# Swaps in a nanobody against a HigA2-like helix-turn-helix protein

The starting design was a 126-residue nanobody (VHH), modelled with its CDR2 and CDR3 against a largely helical surface of a HigA2-like helix-turn-helix domain-containing protein from Halomonas.

Target sequence: MSTASHTCHTDPSDPPPRRCPDLDVRDLEQRTRLMRIITRLIALSDLGNRDIARRAGLPMQKVSDLLAGRLEQLTIDELRTLRRTIDPELTSS

Starting nanobody: QVQLQESGGGLVQAGGSLRLSCAASGNTGSIVVVGWYRQAPGKERELVASIWRSGRTKYADSVKGRFTISRDNAKNTVYLQMNSLKPEDTAVYYCAAYAPDYGSSYEDDDGYSMYWGQGTQVTVSS

Folding the sequences together gives this model.
Amino acid sequence: MSTASHTCHTDPSDPPPRRCPDLDVRDLEQRTRLMRIITRLIALSDLGNRDIARRAGLPMQKVSDLLAGRLEQLTIDELRTLRRTIDPELTSS
Amino acid sequence: QVQLQESGGGLVQAGGSLRLSCAASGNTGSIVVVGWYRQAPGKERELVASIWRSGRTKYADSVKGRFTISRDNAKNTVYLQMNSLKPEDTAVYYCAAYAPDYGSSYEDDDGYSMYWGQGTQVTVSS
Repeated sequence: MSTASHTCHTDPSDPPPRRCPDLDVRDLEQRTRLMRIITRLIALSDLGNRDIARRAGLPMQKVSDLLAGRLEQLTIDELRTLRRTIDPELTSS
Repeated sequence: QVQLQESGGGLVQAGGSLRLSCAASGNTGSIVVVGWYRQAPGKERELVASIWRSGRTKYADSVKGRFTISRDNAKNTVYLQMNSLKPEDTAVYYCAAYAPDYGSSYEDDDGYSMYWGQGTQVTVSS
């Protein structure tokens, strides 16, 4: 099946649309970097997915989506929230 | 930048003990978590134990009850006490610190890096 990336308008006289996956390279790079950081922090932690989701105020499905690499299912703000949730300076009680 | 220097590896008989040390230098206050990893020949590198700035720890199931990770904040050093060693524990042991990487961007506090030591060989003979 074709990906949604091939539905983007490619008029050369216009700037590329920001929401087209092929044209949002900076957004993809930031999401990928955040995903790598969060995944590593989770692996180093003794926190389960339920605990992470609860602390972040997000549905467990979002944590599952992140771990499965489905980054289009999370916003940048959700990814930043997840990172701060796992950061020991922000999660000490 | 963070630099790590491991020590304490060597040859030991099964049932013996070793204590690995990981001395950190540079911007040590930025370190979020320190982990000990190991890599045996033909196997992937695996997390053995970690210690967070808060003092929380995690252990691989294969080492629980035998290994203890600890930290001396005054010396900026993390230790791995390895007791009841088995031939299966034979591996190169790596210390790693997870800390912000300010070198790639001033305005992007999302950047973190793993800083790795050189590794120290632990060999457990039967």

Residues are numbered sequentially along each chain, without an antibody numbering scheme. The binder's V33, L47 and W52 gathered around target L44, while its S50, W52 and K58 hydrogen-bonded to the target backbone between A43 and S45. In CDR3, Y98 lay on target I37, R40 and L41, and D109 formed salt bridges with target R80 and R83.

All structures and binding outcomes here are computer predictions, not measurements. Each step made one swap in the template, meaning the best design up to that point.

## Step 1: Y98→I

Predicted binding strength for Y98→I seemed level with the template. Isoleucine kept this CDR3 position's contacts with target I37, R40 and L41 and added L44, which binder S50 now packed against too. A nonpolar side chain could apparently stand in for the ring. The swap was not kept.

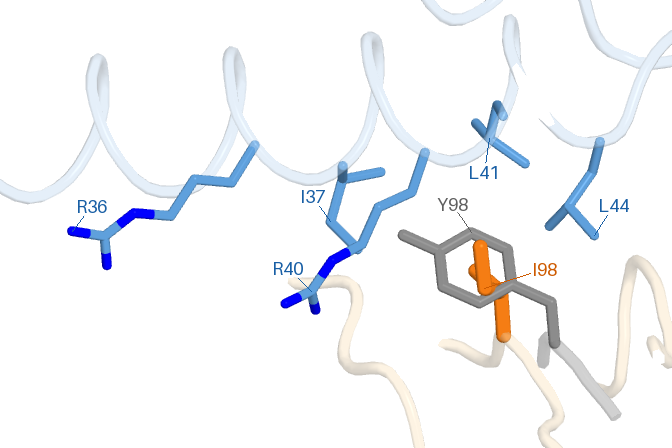
Y98→I beside target I37, R40, L41 and L44, with the old side chain gray, the new one orange and target residues blue. Each close-up shows one of several predicted models, with close polar atoms joined by dashes; a bond that most other predictions lack is treated as absent in the text.

## Step 2: R56→H

Taken alone, R56→H was predicted to bind less tightly than the template. The CDR2 arginine had only grazed target D46 and L47, and the variant could not be placed reliably. Losing a positive charge near D46 may have mattered, though such faint contacts explain little.

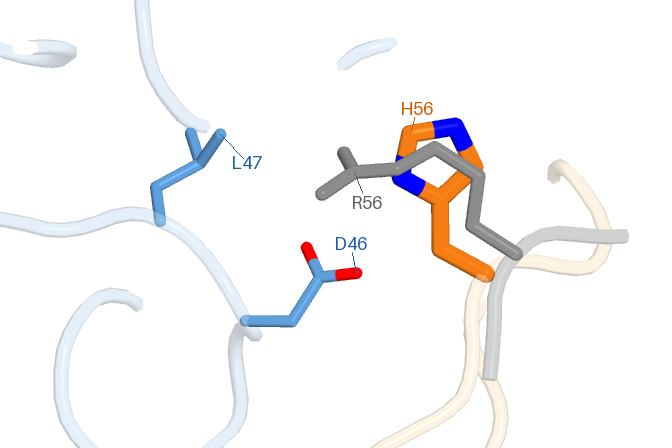
R56→H with target D46 and L47.

## Step 3: V33→P

For V33→P, computed affinity was lower than the template's. The CDR1 valine had packed against target L44, and the variant had no dependable bound structure. Proline restricts the backbone and lacks an amide hydrogen, so it may have distorted this part of the binder.

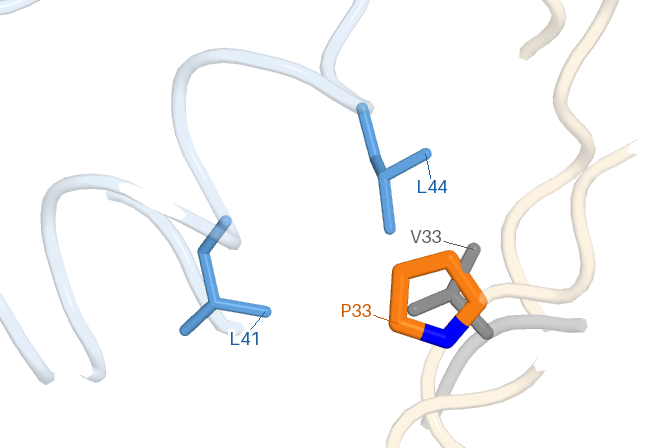
V33→P with target L41 and L44.

## Step 4: T57→H

Modelled engagement of the target intensified with T57→H, which became the template. Both side chains merely brushed target D46. However, the neighbouring binder R56 gained a salt bridge to D46, while K58 lost its hydrogen bond to the target S45 backbone. The benefit was probably indirect, through a small adjustment of CDR2.

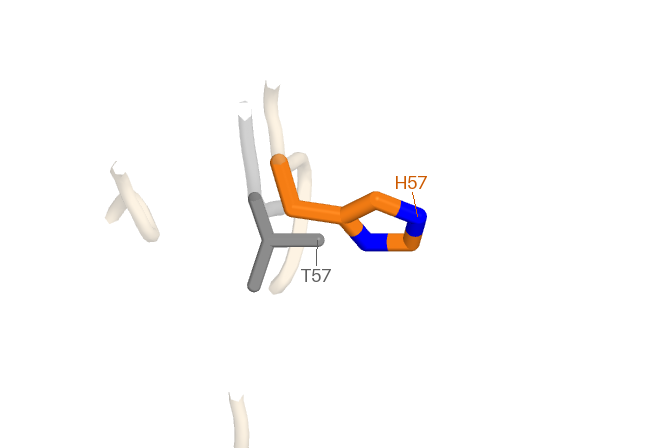
T57→H, with no target residue near enough to be drawn.

## Step 5: Y98→K

The Y98→K variant showed greatly reduced binding in the prediction, with no trustworthy pose. In the template, the tyrosine rested on target R40, L41 and L44. Since isoleucine had been tolerated, the likely problem was a positive charge placed against two leucines and beside an arginine.

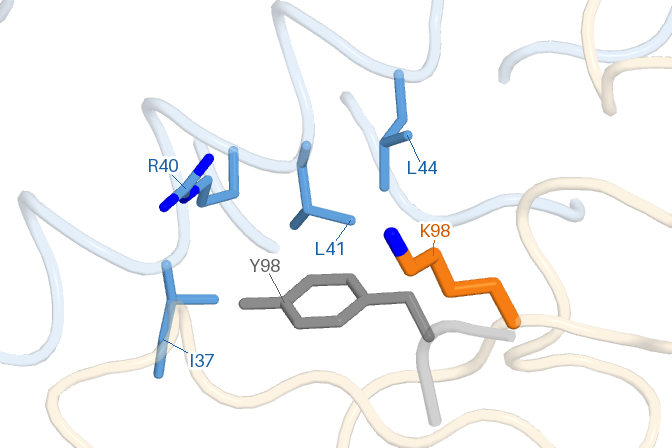
Y98→K with target I37, R40, L41 and L44.

## Step 6: W52→L

Predicted binding strength for W52→L fell far below the template's. The CDR2 tryptophan had spanned target L41, L44, S45, I86 and P88 and hydrogen-bonded to the L44 backbone. The variant found no convincing placement, plausibly because leucine covers less surface and its side chain cannot donate a hydrogen bond.

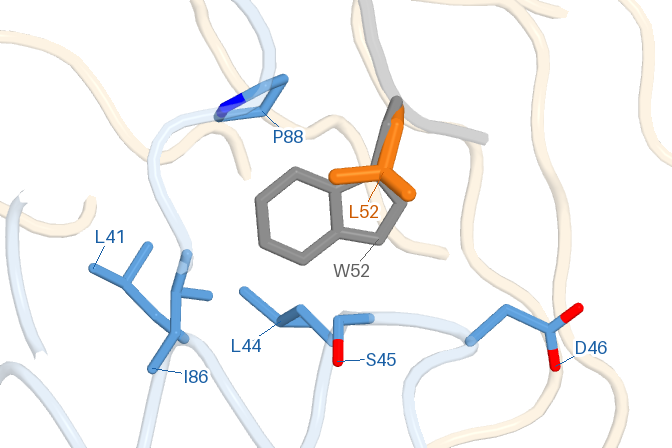
W52→L with target L41, L44, S45, I86 and P88.

## Step 7: S50→I

On its own, S50→I was expected to bind much less tightly than the template. The CDR2 serine had made a hydrogen bond to the backbone of target L44. Isoleucine removes the hydroxyl and adds bulk in what was probably a tight space, and its complex could not be modelled with confidence.

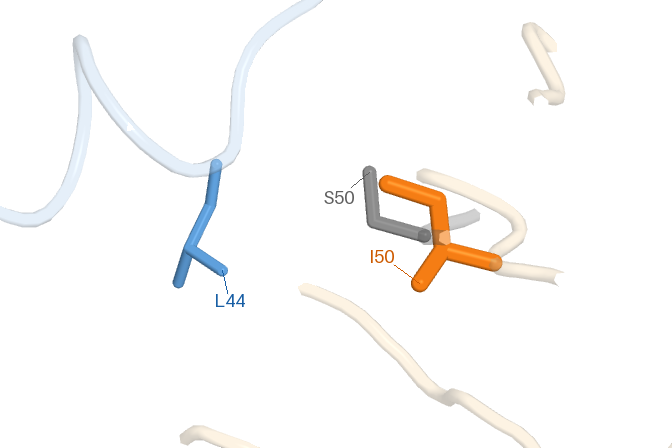
S50→I with target L44.

## Step 8: W52→Y

Computed affinity for W52→Y was far lower than for the template, and the pose was uncertain. Tyrosine is aromatic and can donate a hydrogen bond, but that was not enough. Together with the leucine result, this suggested that the cleft by target L41, L44 and I86 needed the particular size and geometry of tryptophan's indole.

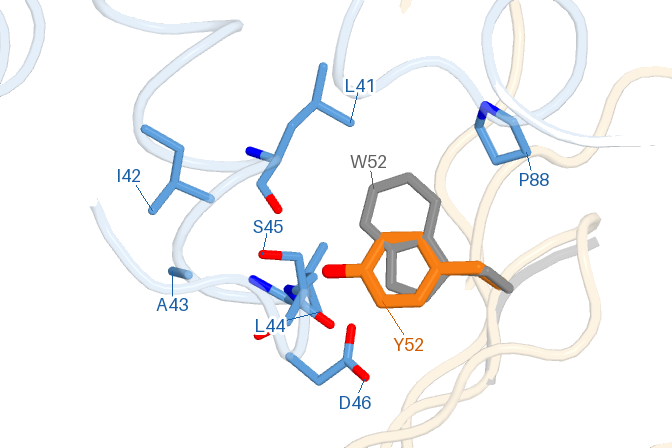
W52→Y laid onto the template's pose, with target L41, L44, S45 and P88.

## Step 9: V32→I

Modelled engagement persisted essentially unchanged with V32→I. The CDR1 valine had packed on target P88, whereas isoleucine only skimmed L41. Extra hydrophobic bulk brought no evident benefit, and the template kept its valine.

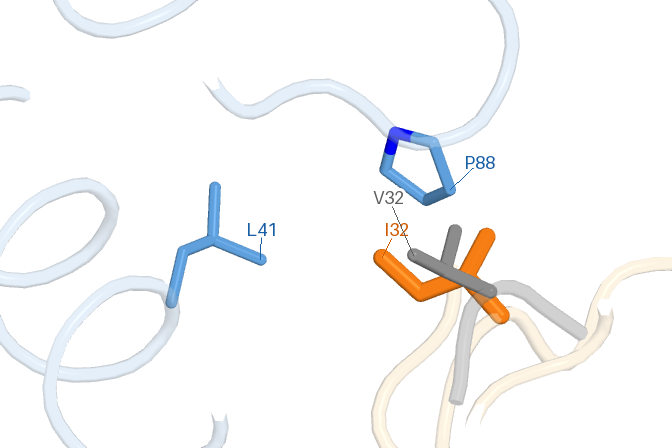
V32→I with target L41 and P88.

## Step 10: G111→N

The G111→N variant showed improved predicted binding and became the template. Glycine had made no consistent contact, while asparagine packed against target R33. Binder V32 lost its contact with target P88, and binder Y112 its contact with R83. A modest polar side chain may have suited this charged edge, or replacing glycine may have steadied CDR3.

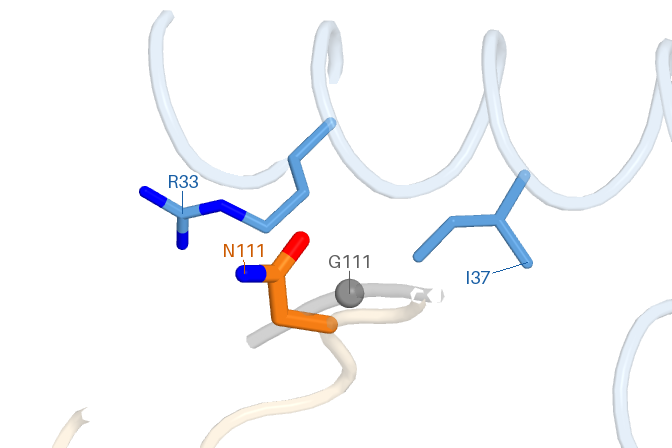
G111→N with target R33 and I37.

## Step 11: K58→N

Binding strength for K58→N was predicted to be far lower than the template's. The CDR2 lysine had lain along target S45 and D46 and hydrogen-bonded to the A43 backbone. The variant yielded no reliable pose. Asparagine is shorter and neutral, so reach, charge or both could have been missed.

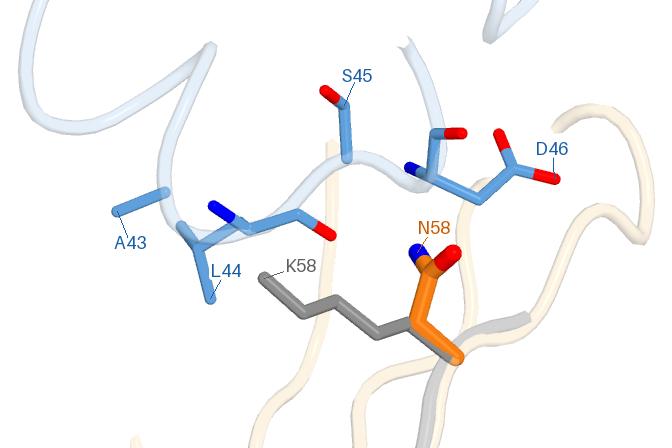
K58→N laid onto the template's pose, with target A43, L44, S45 and D46.

## Step 12: K58→Q

By itself, K58→Q was also expected to bind much less tightly than the template, again without a dependable pose. Glutamine's extra length over asparagine did not help. The site probably favored lysine's full reach and positive charge, which suit the backbone carbonyl of target A43 and the nearby acidic D46.

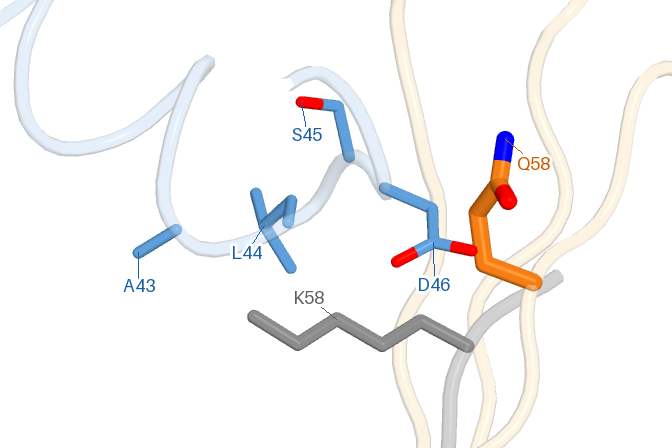
K58→Q with target A43, L44, S45 and D46.

## Step 13: N111→T

For N111→T, computed affinity was similar to the template's. Threonine touched target R33 and I37 only lightly, and binder Y112 regained its packing on target R83. Close contact with R33 therefore seemed dispensable, and another small polar residue could serve. Asparagine stayed in the template.

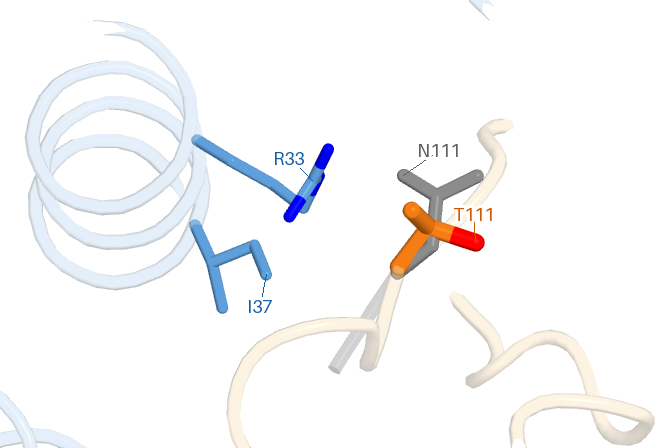
N111→T with target R33 and I37.

## Step 14: V32→S

Modelled engagement intensified sharply with V32→S, and this became the template. By this step the valine was resting against target D87, and serine turned that contact into a hydrogen bond. Binder R53, R56 and Y112 also gained packing on target L90, L47 and L41, respectively. A hydroxyl likely suited the carboxylate better than valine's methyl groups did, which also fits the lack of gain from isoleucine.

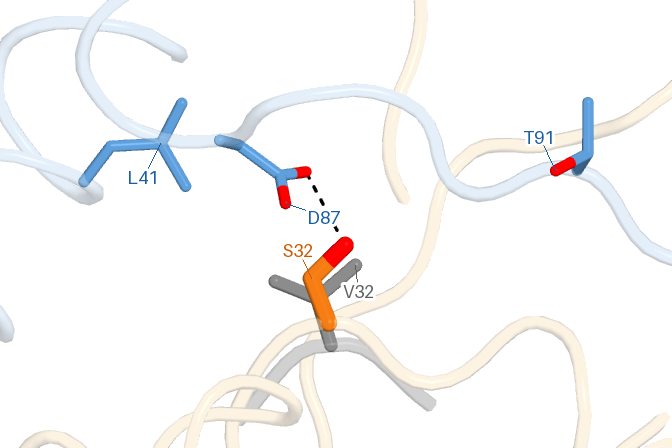
V32→S with target L41, D87 and T91.

## Step 15: N111→F

The N111→F variant showed reduced predicted binding and was not kept. Phenylalanine reached target Q30 and I37 as well as R33, and target L90 exchanged its contact with binder R53 for contacts with P100 and Y112. The broader packing does not explain the decline, though the large ring may have shifted CDR3 unfavorably.

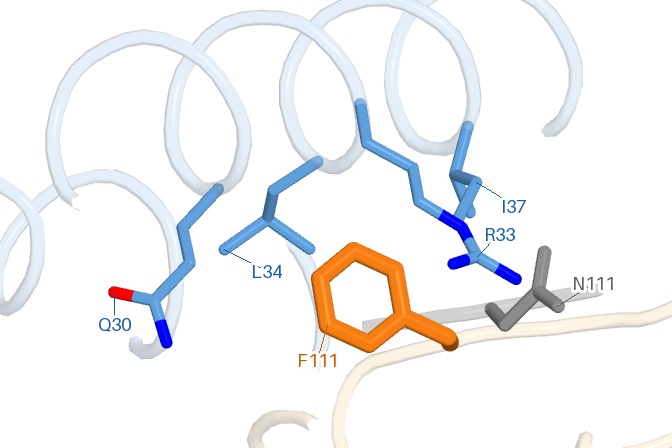
N111→F with target Q30, R33, L34 and I37.

## Step 16: Y106→I

Predicted binding strength for Y106→I seemed about equal to the template's. Neither side chain made a lasting contact with the target, so this CDR3 position probably lay outside the interface. The template was unchanged.

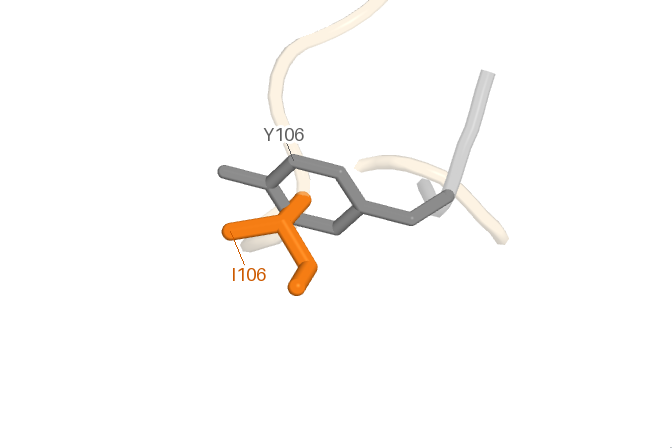
Y106→I with the old binder laid onto the new pose and no target residue near enough to be drawn.

## The final design

The best design carried T57→H, G111→N and V32→S. It was predicted to bind far better than the starting design, and its interface was modelled with confidence.

Final nanobody: QVQLQESGGGLVQAGGSLRLSCAASGNTGSISVVGWYRQAPGKERELVASIWRSGRHKYADSVKGRFTISRDNAKNTVYLQMNSLKPEDTAVYYCAAYAPDYGSSYEDDDNYSMYWGQGTQVTVSS

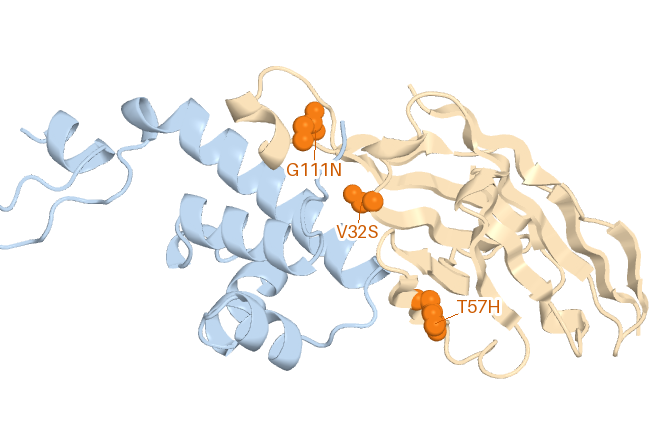
The whole final complex, with the target pale blue, the binder pale orange and the side chains that differ from the start as orange spheres.

## What the predictions favor against this target

The interface centred on target L41 and L44 and the backbone around A43 and L44. Here the predictions favored binder W52 for broad packing plus a backbone hydrogen bond, a small hydroxyl at 50, lysine at 58 and valine at 33. Position 98 accepted either tyrosine or isoleucine against the hydrophobic patch beside target R40.

Around that core, they favored matching the target's charged residues: serine at binder 32 to hydrogen-bond with D87, and arginine at 56 to pair with D46, apparently helped by histidine at 57. Position 111, near target R33, did best with a modest polar residue, either asparagine or threonine.

The predictions argued most strongly against replacing W52 with leucine or tyrosine, putting isoleucine at 50, exchanging K58 for a neutral amide, or placing a positive charge at 98. Proline at 33, histidine at 56 and phenylalanine at 111 were also disfavored, and the last of these showed that touching more of the target need not improve predicted binding.